# Substitutions in a minibinder against shikimate dehydrogenase

The target was shikimate dehydrogenase from Bacteroidota.

Target sequence: MRKFGLIGFPLIHSFSESYFQDKFFKEGITSCQYQNYIIQDVKSITSLLEKENLSGFNITIPYKESIIRFLDELSSEAFAIGAVNTVVRKNEKWIGHNTDWIGFYESIKPLLQTHHKKALVLGSGGASKAIVYAFKKLGIEPLIISRKEGYTNYSEITKNLLREHLIIVNCTPLGTYPKTDEYPSIPYEILSKKHLLYDLIYNPTESRFLKYGKANKANIKNGLEMLQRQAEAAWSIWNS

Starting binder sequence: LASTYEEPEAEFDAAGGDEEKMRAVLDRYLEAVEDNEDVKGMKEFIAEVVRDNPDDKEFKRRVFRLGLREAFELIQEQ

This is the structural model for those sequences.
């Protein structure tokens, strides 16, 4: 029996548990199980790993960066990103990977056109690090927008900035269930049919961010495919 | 530079937890790696960890050790 799981807090509406349980059922995989492991302190990871005998796991909010202190190795890209969402056990070592960038990369690439050369990345957390990495791999210039010091602030988003940055990615939790009325503060009236708005949120299917983009003729994408593809990339790592 | 990871590991362990000495070992190996976007990102993350964690010696040591291992692997590949 190979045991996997998702580690995070609070995991109330997590994607990965139901995804892998459905996958195992549909594919006739009876030798694997996947469950949520809620921990309130990343220091609890050591005792969890001793107790549960996991073959690998995923990491989500808020532990994608802090988990690194408990790992024996990182892949080059996970190191470059500075955040981990996938861990595999090999030869009694814990090896960190990042598949979020893969999920984003694969889901957005078919939507890109020649005029998509620059992107605004809304939010400065661990998810945005993977998005920035993916954009660099796509040859697209990212600019992080954040309220935190050291970043371009939302108040600096001018008409010209939006005309230059035809991709806009919401990496914030604004608009996720249950606070579906929230949305990032950008000048939506400037958007056009050349703009692509990508929301990492998948519930609701169309966030307020996406609805305002659509109303202004932008192309839209939610985060469901990204989540599916990052999960499959994790599965590939666990079986390699 | 070293031909097996045992030598970089021994140098790192000999630093005895001294942050400057551990970083010096790491930086020597990182400077030998061919530069690219991933290597630039690794250097940036290491700098971020040092800046953001002034009092967390164990986390910094772990990140330096992870960096040394990866730098050595990259040198072997080039």
């Amino acid at each position: 029996m190979r045991k996997f799981g998702l580690i995070g807090f609070p995991l109330i509406h997590s994607f990965s548990e139901s995804y892998f349980q459905d996958k195992f059922f549909k594919e006739g995989i009876t030798s694997c199980q996947y469950q949520n492991y809620i921990i309130q302190d990343v220091k609890s990871i050591t005792s969890l790993l001793e107790k549960e005998n996991l073959s690998g796991f995923n990491i989500t909010i808020p532990y994608k960066e802090s988990i690194i202190r408990f790992l024996d190795e990182l892949s080059s890209e996970a190191f470059a990103i500075g955040a981990v969402n996938t861990v595999v056990r090999k030869n009694e070592k814990w090896i960190g990977h990042n598949t979020d960038w893969i999920g984003f990369y694969e889901s957005i690439k078919p939507l890109l056109q020649t005029h998509h050369k620059k992107a605004l990345v809304l939010g400065s957390g661990g998810a945005s690090k993977a998005i920035v990495y993916a954009f660099k791999k796509l040859g697209i210039e990212p600019l992080i927008i954040s309220r935190k010091e050291g970043y371009t602030n939302y108040s600096e988003i001018t008409k010209n900035l939006l005309r230059e940055h035809l991709i806009i990615v919401n990496c914030t939790p604004l608009g996720t269930y249950p606070k579906t009325d929230e949305y990032p503060s950008i000048p939506y009236e400037i958007l056009s049919k050349k703009h692509l708005l990508y929301d990492l949120i998948y519930n609701p299917t169309e966030s307020r961010f996406l609805k305002y983009g659509k109303a202004n003729k932008a192309n839209i994408k939610n985060g469901l495919e990204m989540l599916q593809r990052q999960a499959e990339a994790a599965w590939s790592i666990w079986n390699s | 530079l070293a031909s097996t990871y045992e030598e970089p590991e021994a140098e790192f362990d000999a630093a005895g937890g001294d942050e400057e000495k551990m970083r010096a070992v790491l930086d020597r190996y990182l400077e030998a790696v061919e530069d690219n976007e991933d290597v630039k990102g690794m250097k940036e993350f290491i700098a971020e960890v040092v800046r953001d964690n002034p009092d967390d010696k164990e986390f910094k040591r772990r990140v330096f050790r992870l960096g040394l291992r990866e730098a050595f692997e990259l040198i072997q590949e080039q």

No experiment stands behind the structures or binding outcomes described here; all are computed predictions.

Mutant 1. Ile46Val shortened a side chain in the binder's third helix that rested against target Phe79. The mutant ranked about level with the starting sequence, which remained the working design. Valine still reached Phe79, suggesting that the extra methyl group of isoleucine contributed little.

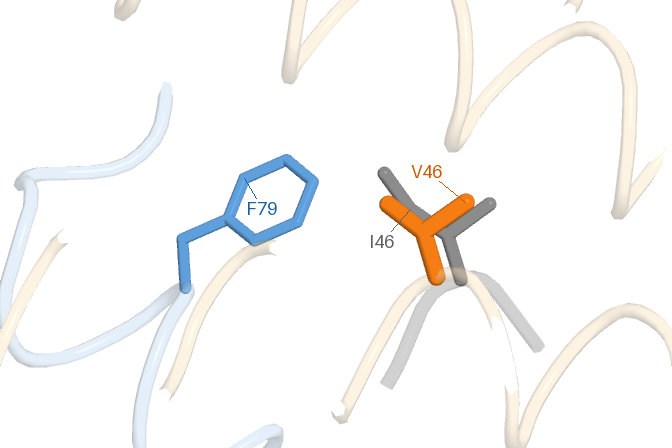
Ile46Val beside target Phe79, with the old side chain in gray, the new one in orange and the target residue in blue. Throughout, dashed lines are the polar contacts of just the one model drawn; the description keeps to bonds found in a majority of the models.

Mutant 2. Asp38Tyr replaced a third-helix aspartate that lay against target Tyr133, hydrogen-bonded to it and formed a salt bridge with target Lys137. The mutant was far inferior by the score and was dropped. Tyrosine touched target Ser76, Glu77 and Tyr133 and hydrogen-bonded to Lys137, but the salt bridge and the hydrogen bond to Tyr133 were gone. The long aromatic side chain probably could not reproduce the close polar fit of aspartate.

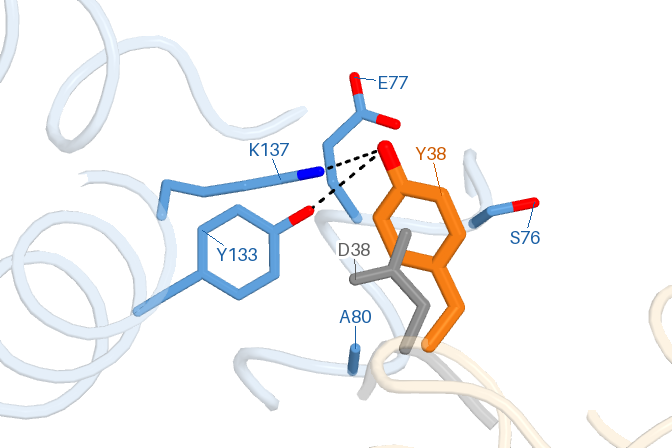
Asp38Tyr with target Ser76, Glu77, Ala80, Tyr133 and Lys137.

Mutant 3. Asn36His changed a binder loop residue that had no lasting contact with the target. The modelled interface improved, and this mutant became the working design. Histidine itself only grazed target Ser76, but its neighbours found new partners. Binder Glu37 took over the salt bridge to target Lys137 from Asp38, which now lay against Ser76 and hydrogen-bonded to it, while binder Glu70 lost its own hydrogen bond to that serine. The benefit therefore seemed indirect, arising from how the loop positioned nearby residues.

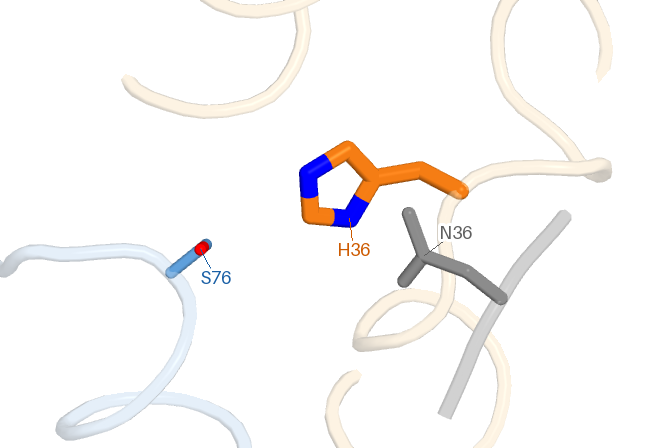
Asn36His near target Ser76, with the old binder superimposed on the new pose.

Mutant 4. Asp38Asn removed the charge from a binder residue that now hydrogen-bonded to target Ser76, Tyr133 and the backbone of Glu77, and also touched Ala80. Predicted binding was essentially unchanged, so aspartate stayed. Asparagine kept the packing and the bonds to Ser76 and Tyr133, losing the backbone bond but also the repulsion from the Glu77 carboxylate. Size and hydrogen bonding apparently mattered more here than charge.

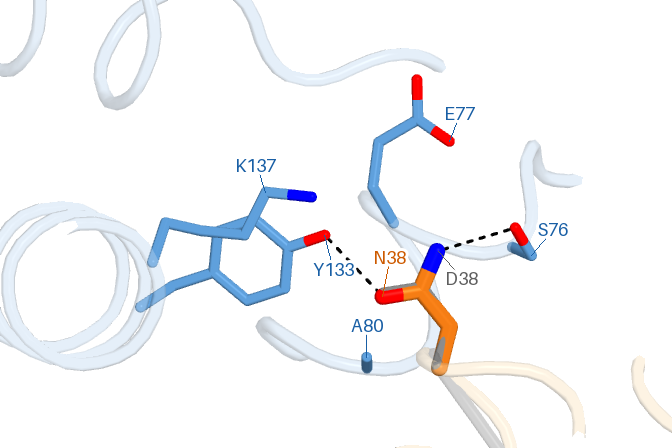
Asp38Asn among target Ser76, Glu77, Ala80, Tyr133 and Lys137.

Mutant 5. Met42Val + Arg69Tyr altered a third-helix methionine that lay across target Ser76, Phe79 and Ala80, and a fourth-helix arginine that brushed target Glu73. The pair ranked far worse and was discarded. The binder could no longer be placed reliably on the target, so no new contacts could be assigned. Valine is short and a poor helix former, which made it a plausible cause, but this mutant did not separate the two substitutions.

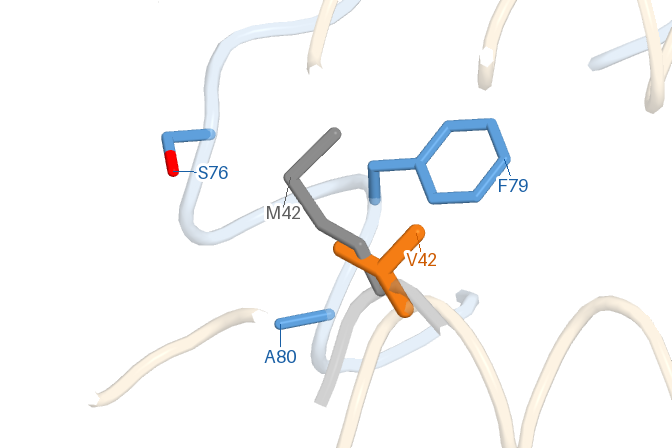
Met42Val with target Ser76, Phe79 and Ala80.

Mutant 6. His36Thr exchanged the loop histidine that lightly touched target Ser76. The modelled interface deteriorated sharply, and histidine was retained. Threonine made no persistent contact, and the binder shifted on the target. Binder Glu37 lost its salt bridge to target Lys137, and binder Asp38 lost its hold on Ser76. These interactions had arrived with histidine, supporting the idea that it organized this region in a way that neither asparagine nor threonine did.

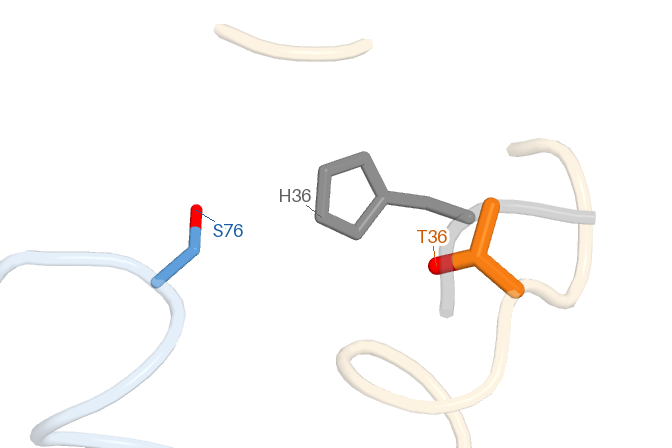
His36Thr near target Ser76.

Mutant 7. Met42Leu changed only the binder methionine that contacted target Ser76, Phe79 and Ala80. It was predicted to diminish binding greatly and was not kept. Again, no dependable placement of the binder emerged. Leucine is hydrophobic and favors helices, so those properties were evidently not enough. Both leucine and valine are branched, and the site may have needed the slender, flexible chain of methionine.

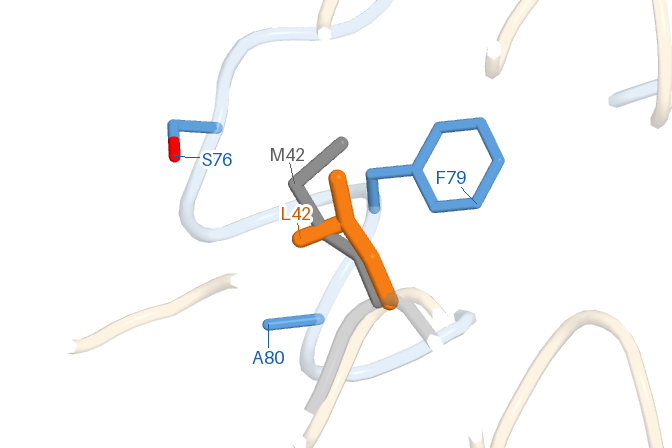
Met42Leu with target Ser76, Phe79 and Ala80.

Mutant 8. Pro8Ala + Arg62Ile replaced a first-helix proline with no regular target partner and a fourth-helix arginine that leaned on target Arg69 and hydrogen-bonded to the target backbone at Arg69 and Leu71. The mutant was superior by the score, and both substitutions entered the working design. Ala8 stayed out of the interface, while Ile62 kept the packing against target Arg69 without the hydrogen bonds. Removing a positive charge beside a target arginine may have helped, as may relieving a helix of proline, but neither change was tested alone.

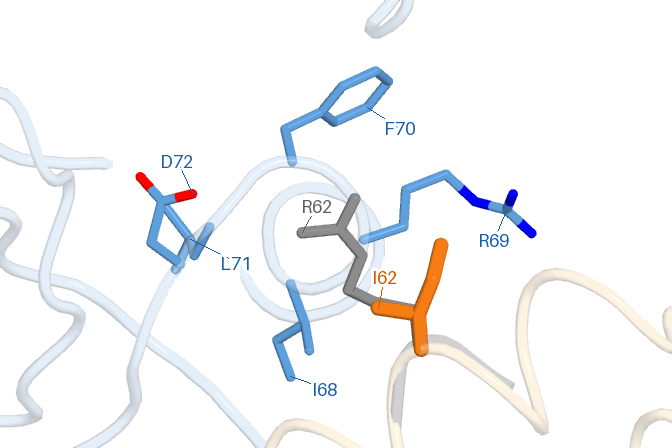
Arg62Ile with target Ile68, Arg69, Phe70, Leu71 and Asp72.

Mutant 9. Asp38Ala + Glu44Tyr changed two third-helix acids: Asp38, with its hydrogen bonds to target Ser76, Tyr133 and the Glu77 backbone, and Glu44, which formed a salt bridge with target Lys136. The mutant ranked much worse and was set aside. Ala38 touched only Ser76, Tyr44 found no stable partner, and binder Met42 and Leu74 both lost contact with Ser76. Stripping away polar anchors was the likely cause, although the share belonging to each substitution remained unknown.

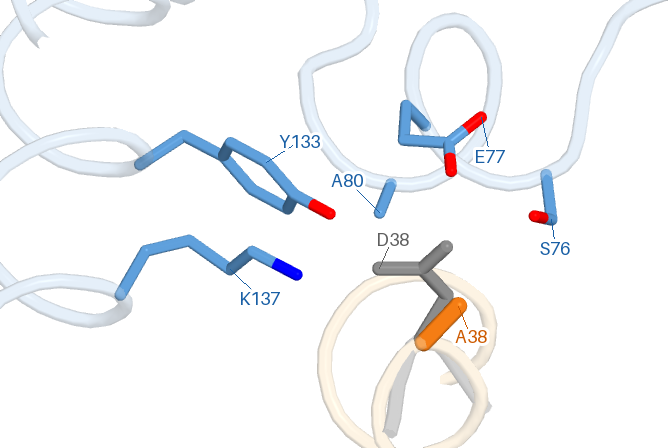
Asp38Ala with target Ser76, Glu77, Ala80, Tyr133 and Lys137.

Mutant 10. Leu74Gln put a polar amide in place of a fourth-helix leucine that sat against target Ser76. The modelled interface deteriorated, so leucine stayed. Glutamine scarcely reached Ser76. Binder Phe59 gained contact with target Ile68, but binder Asp38, Met42 and Glu70 lost their packing against target Glu77, Ser76 and Ser75, respectively. Leucine probably helped seat the binder along this stretch of the target.

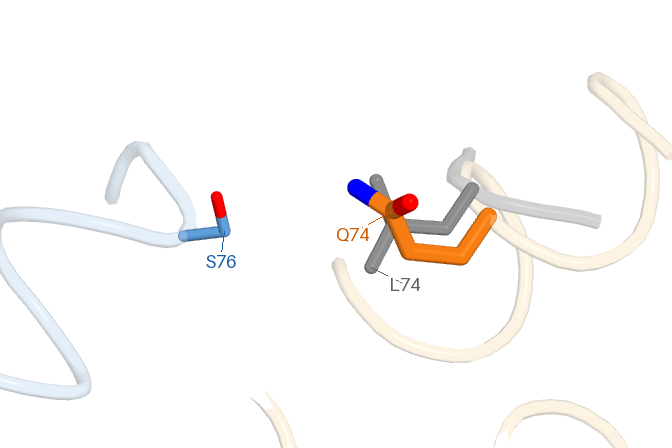
Binder Leu74Gln beside target Ser76.

Mutant 11. Glu70Val replaced a fourth-helix glutamate that touched target Ser75 and Ser76 and hydrogen-bonded to the Ser76 backbone. The substitution was predicted to boost binding and joined the working design. Valine kept contact with Ser76 and reached target Phe79, while binder Met42 lost its contact with Ser76. Extending the nonpolar cluster around Phe79, and perhaps avoiding the cost of partly burying a charge, apparently outweighed the lost hydrogen bond.

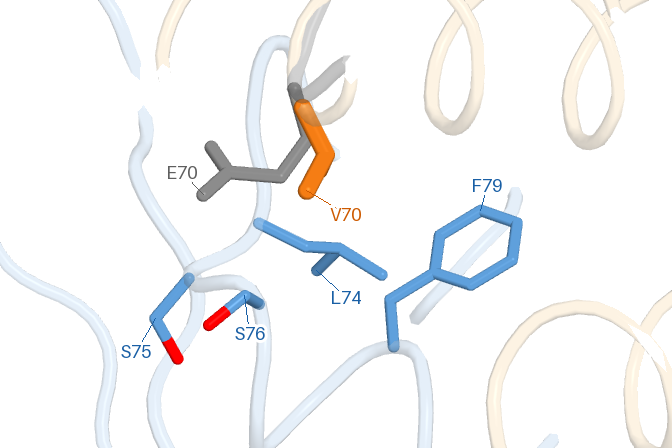
Glu70Val with target Leu74, Ser75, Ser76 and Phe79.

Mutant 12. Phe59Gln exchanged a fourth-helix aromatic ring that lay against target Arg69. The ranking hardly moved, and the working design kept phenylalanine. Glutamine maintained the contact and added a hydrogen bond to the arginine. Arginine can pair with either a ring or an amide oxygen, and here the two seemed roughly equivalent.

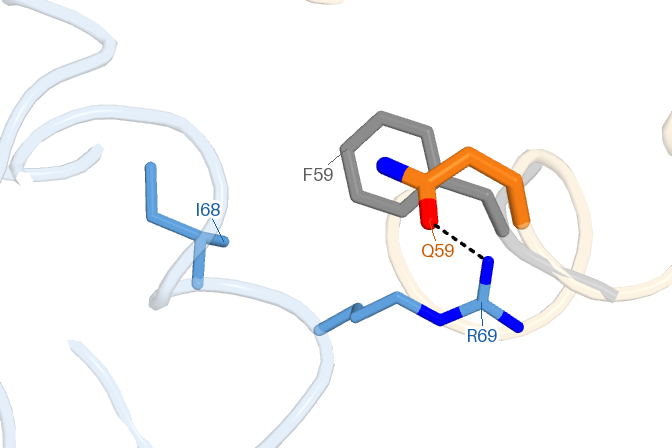
Phe59Gln with target Ile68 and Arg69.

Mutant 13. Thr4Ser trimmed a loop residue near the binder's amino terminus that had no consistent target contact. The mutant was comparable by the score and was not adopted. Serine also stayed clear of the target, which presumably explained why losing a methyl group mattered so little.

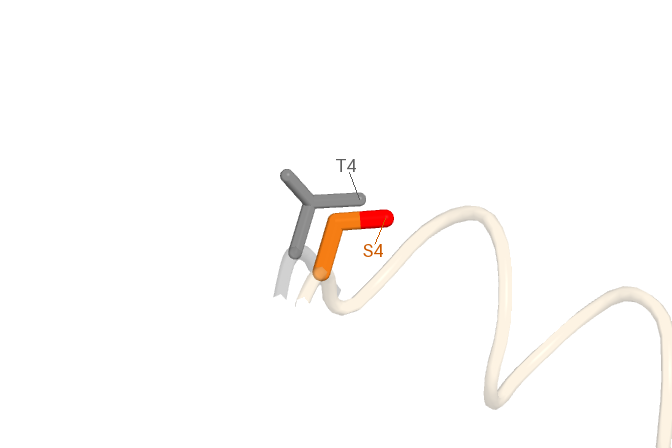
Thr4Ser, with no target residue near enough to be drawn.

Mutant 14. Asp56Trp replaced a binder loop aspartate that formed a salt bridge with target Arg69. Predicted binding stayed about the same, and aspartate remained. Tryptophan rested against the same arginine, so its broad ring may have compensated for the lost charge pairing. As at binder position 59, quite different chemistries served similarly beside this target residue.

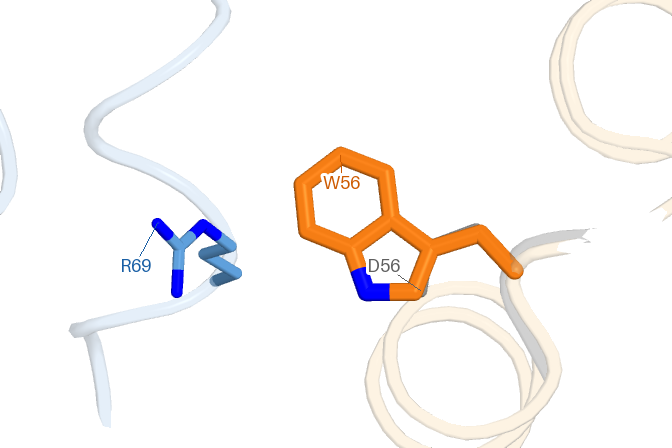
Asp56Trp beside target Arg69.

Mutant 15. Gly41Ile + Arg69Lys altered a third-helix glycine that just reached target Ala80 and the binder arginine that now formed a salt bridge with target Glu73, close to the like charge of target Lys93. The pair ranked on a par with the working design and was not carried forward. Ile41 contacted target Ala80, Tyr133 and Lys136, while Lys69 touched Glu73 without a salt bridge. Binder Asp38 traded its hold on target Ser76 for a salt bridge with target Lys137, and binder Met42 regained Ser76. The gains and losses may have cancelled.

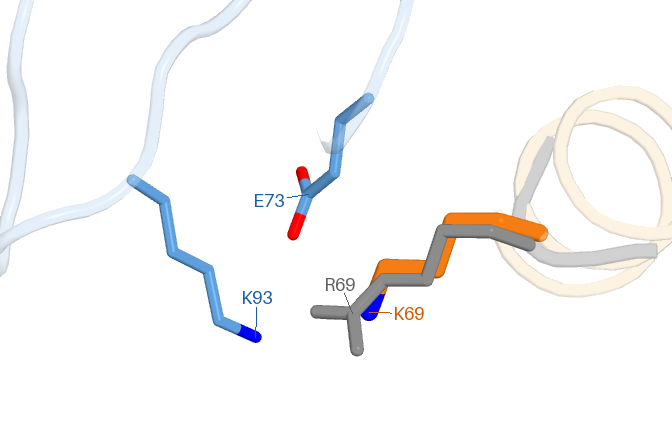
Binder Arg69Lys with target Glu73 and Lys93.

Mutant 16. Val63Trp enlarged a fourth-helix residue that touched target Phe79. The mutant was inferior by the score, and valine was kept. Tryptophan spread across target Ile68, Leu74, Phe79 and Gly82, and binder Phe59, Ile62 and Leu66 also came against Ile68. However, binder Phe45 lost Ile68, binder Asp38 lost target Ala80, and Leu66 lost target Asp72. The large ring probably won its contacts by disturbing neighbours that already fitted well.

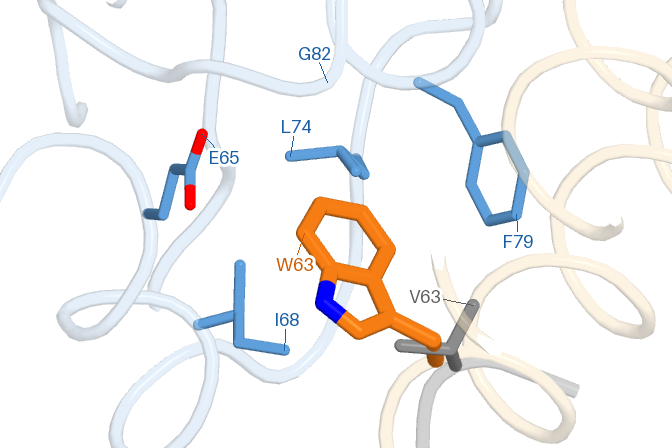
Val63Trp with target Glu65, Ile68, Leu74, Phe79 and Gly82.

Mutant 17. Leu66Met + Gly67Ala changed adjacent fourth-helix residues: a leucine lying along target Asp72, Glu73, Leu74 and Phe79, and a glycine that skimmed Phe79. The modelled interface was about as good as before, leaving the working design unchanged. Met66 contacted target Ile68, Leu71, Asp72, Leu74 and Phe79, and Ala67 settled against Phe79, but binder Val70 lost that ring. Packing seemed to have been redistributed with no net benefit.

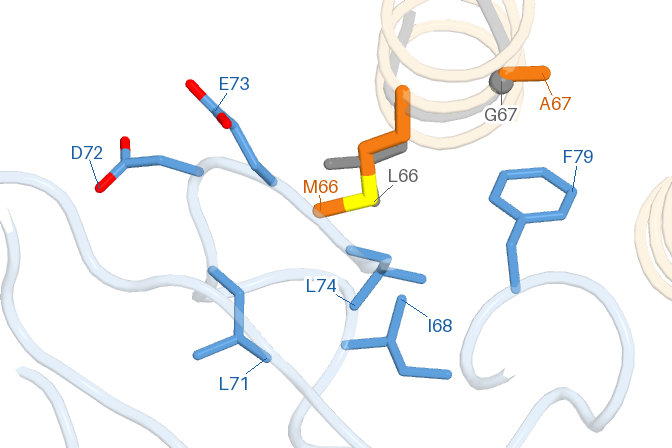
Leu66Met + Gly67Ala with target Ile68, Leu71, Asp72, Glu73, Leu74 and Phe79.

The best design overall was mutant 11, which carried Pro8Ala + Asn36His + Arg62Ile + Glu70Val. It ranked far better than the starting binder, and its interface was predicted with confidence.

Final binder sequence: LASTYEEAEAEFDAAGGDEEKMRAVLDRYLEAVEDHEDVKGMKEFIAEVVRDNPDDKEFKRIVFRLGLRVAFELIQEQ

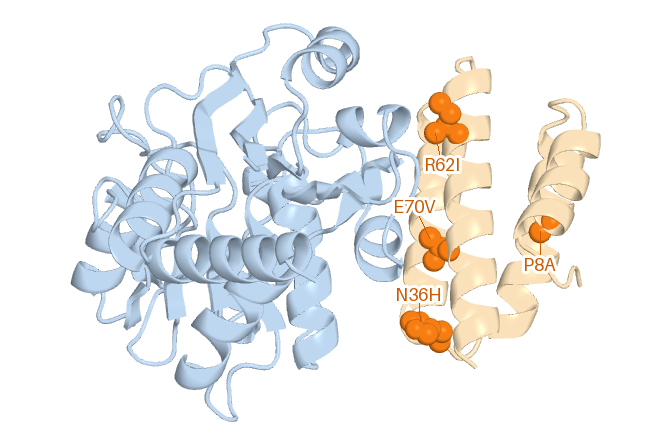
The final complex, with the target in pale blue, the binder in pale orange and the side chains that differ from the start as orange spheres.

Taken together, the predictions favored a closely fitted nonpolar cluster around target Phe79, built from binder Met42, Phe45, Ile46, Val63, Leu66 and Val70, with binder Leu74 nearby on target Ser76. Shape appeared to matter as much as hydrophobicity. Methionine was strongly preferred to leucine at position 42, and valine was preferred to tryptophan at 63 and to glutamate at 70, whereas position 46 accepted either isoleucine or valine.

Beside this cluster, the predictions favored a short hydrogen-bonding side chain at binder position 38, either aspartate or asparagine, linking target Ser76 and Tyr133. Histidine at binder position 36 seemed to support that arrangement. Binder Glu37, Glu44, Glu48 and Arg69 supplied salt bridges to target Lys137, Lys136, Lys129 and Glu73, respectively, although none of these positions was changed alone. The region around target Arg69 was more permissive, accepting aspartate or tryptophan at binder position 56, phenylalanine or glutamine at 59, and isoleucine at 62, which was favored together with Ala8.

The predictions argued against a branched residue at binder position 42, threonine at 36, a bulky ring at 38 or 63, glutamine at 74, and removing the polar contacts at 38 and 44 together.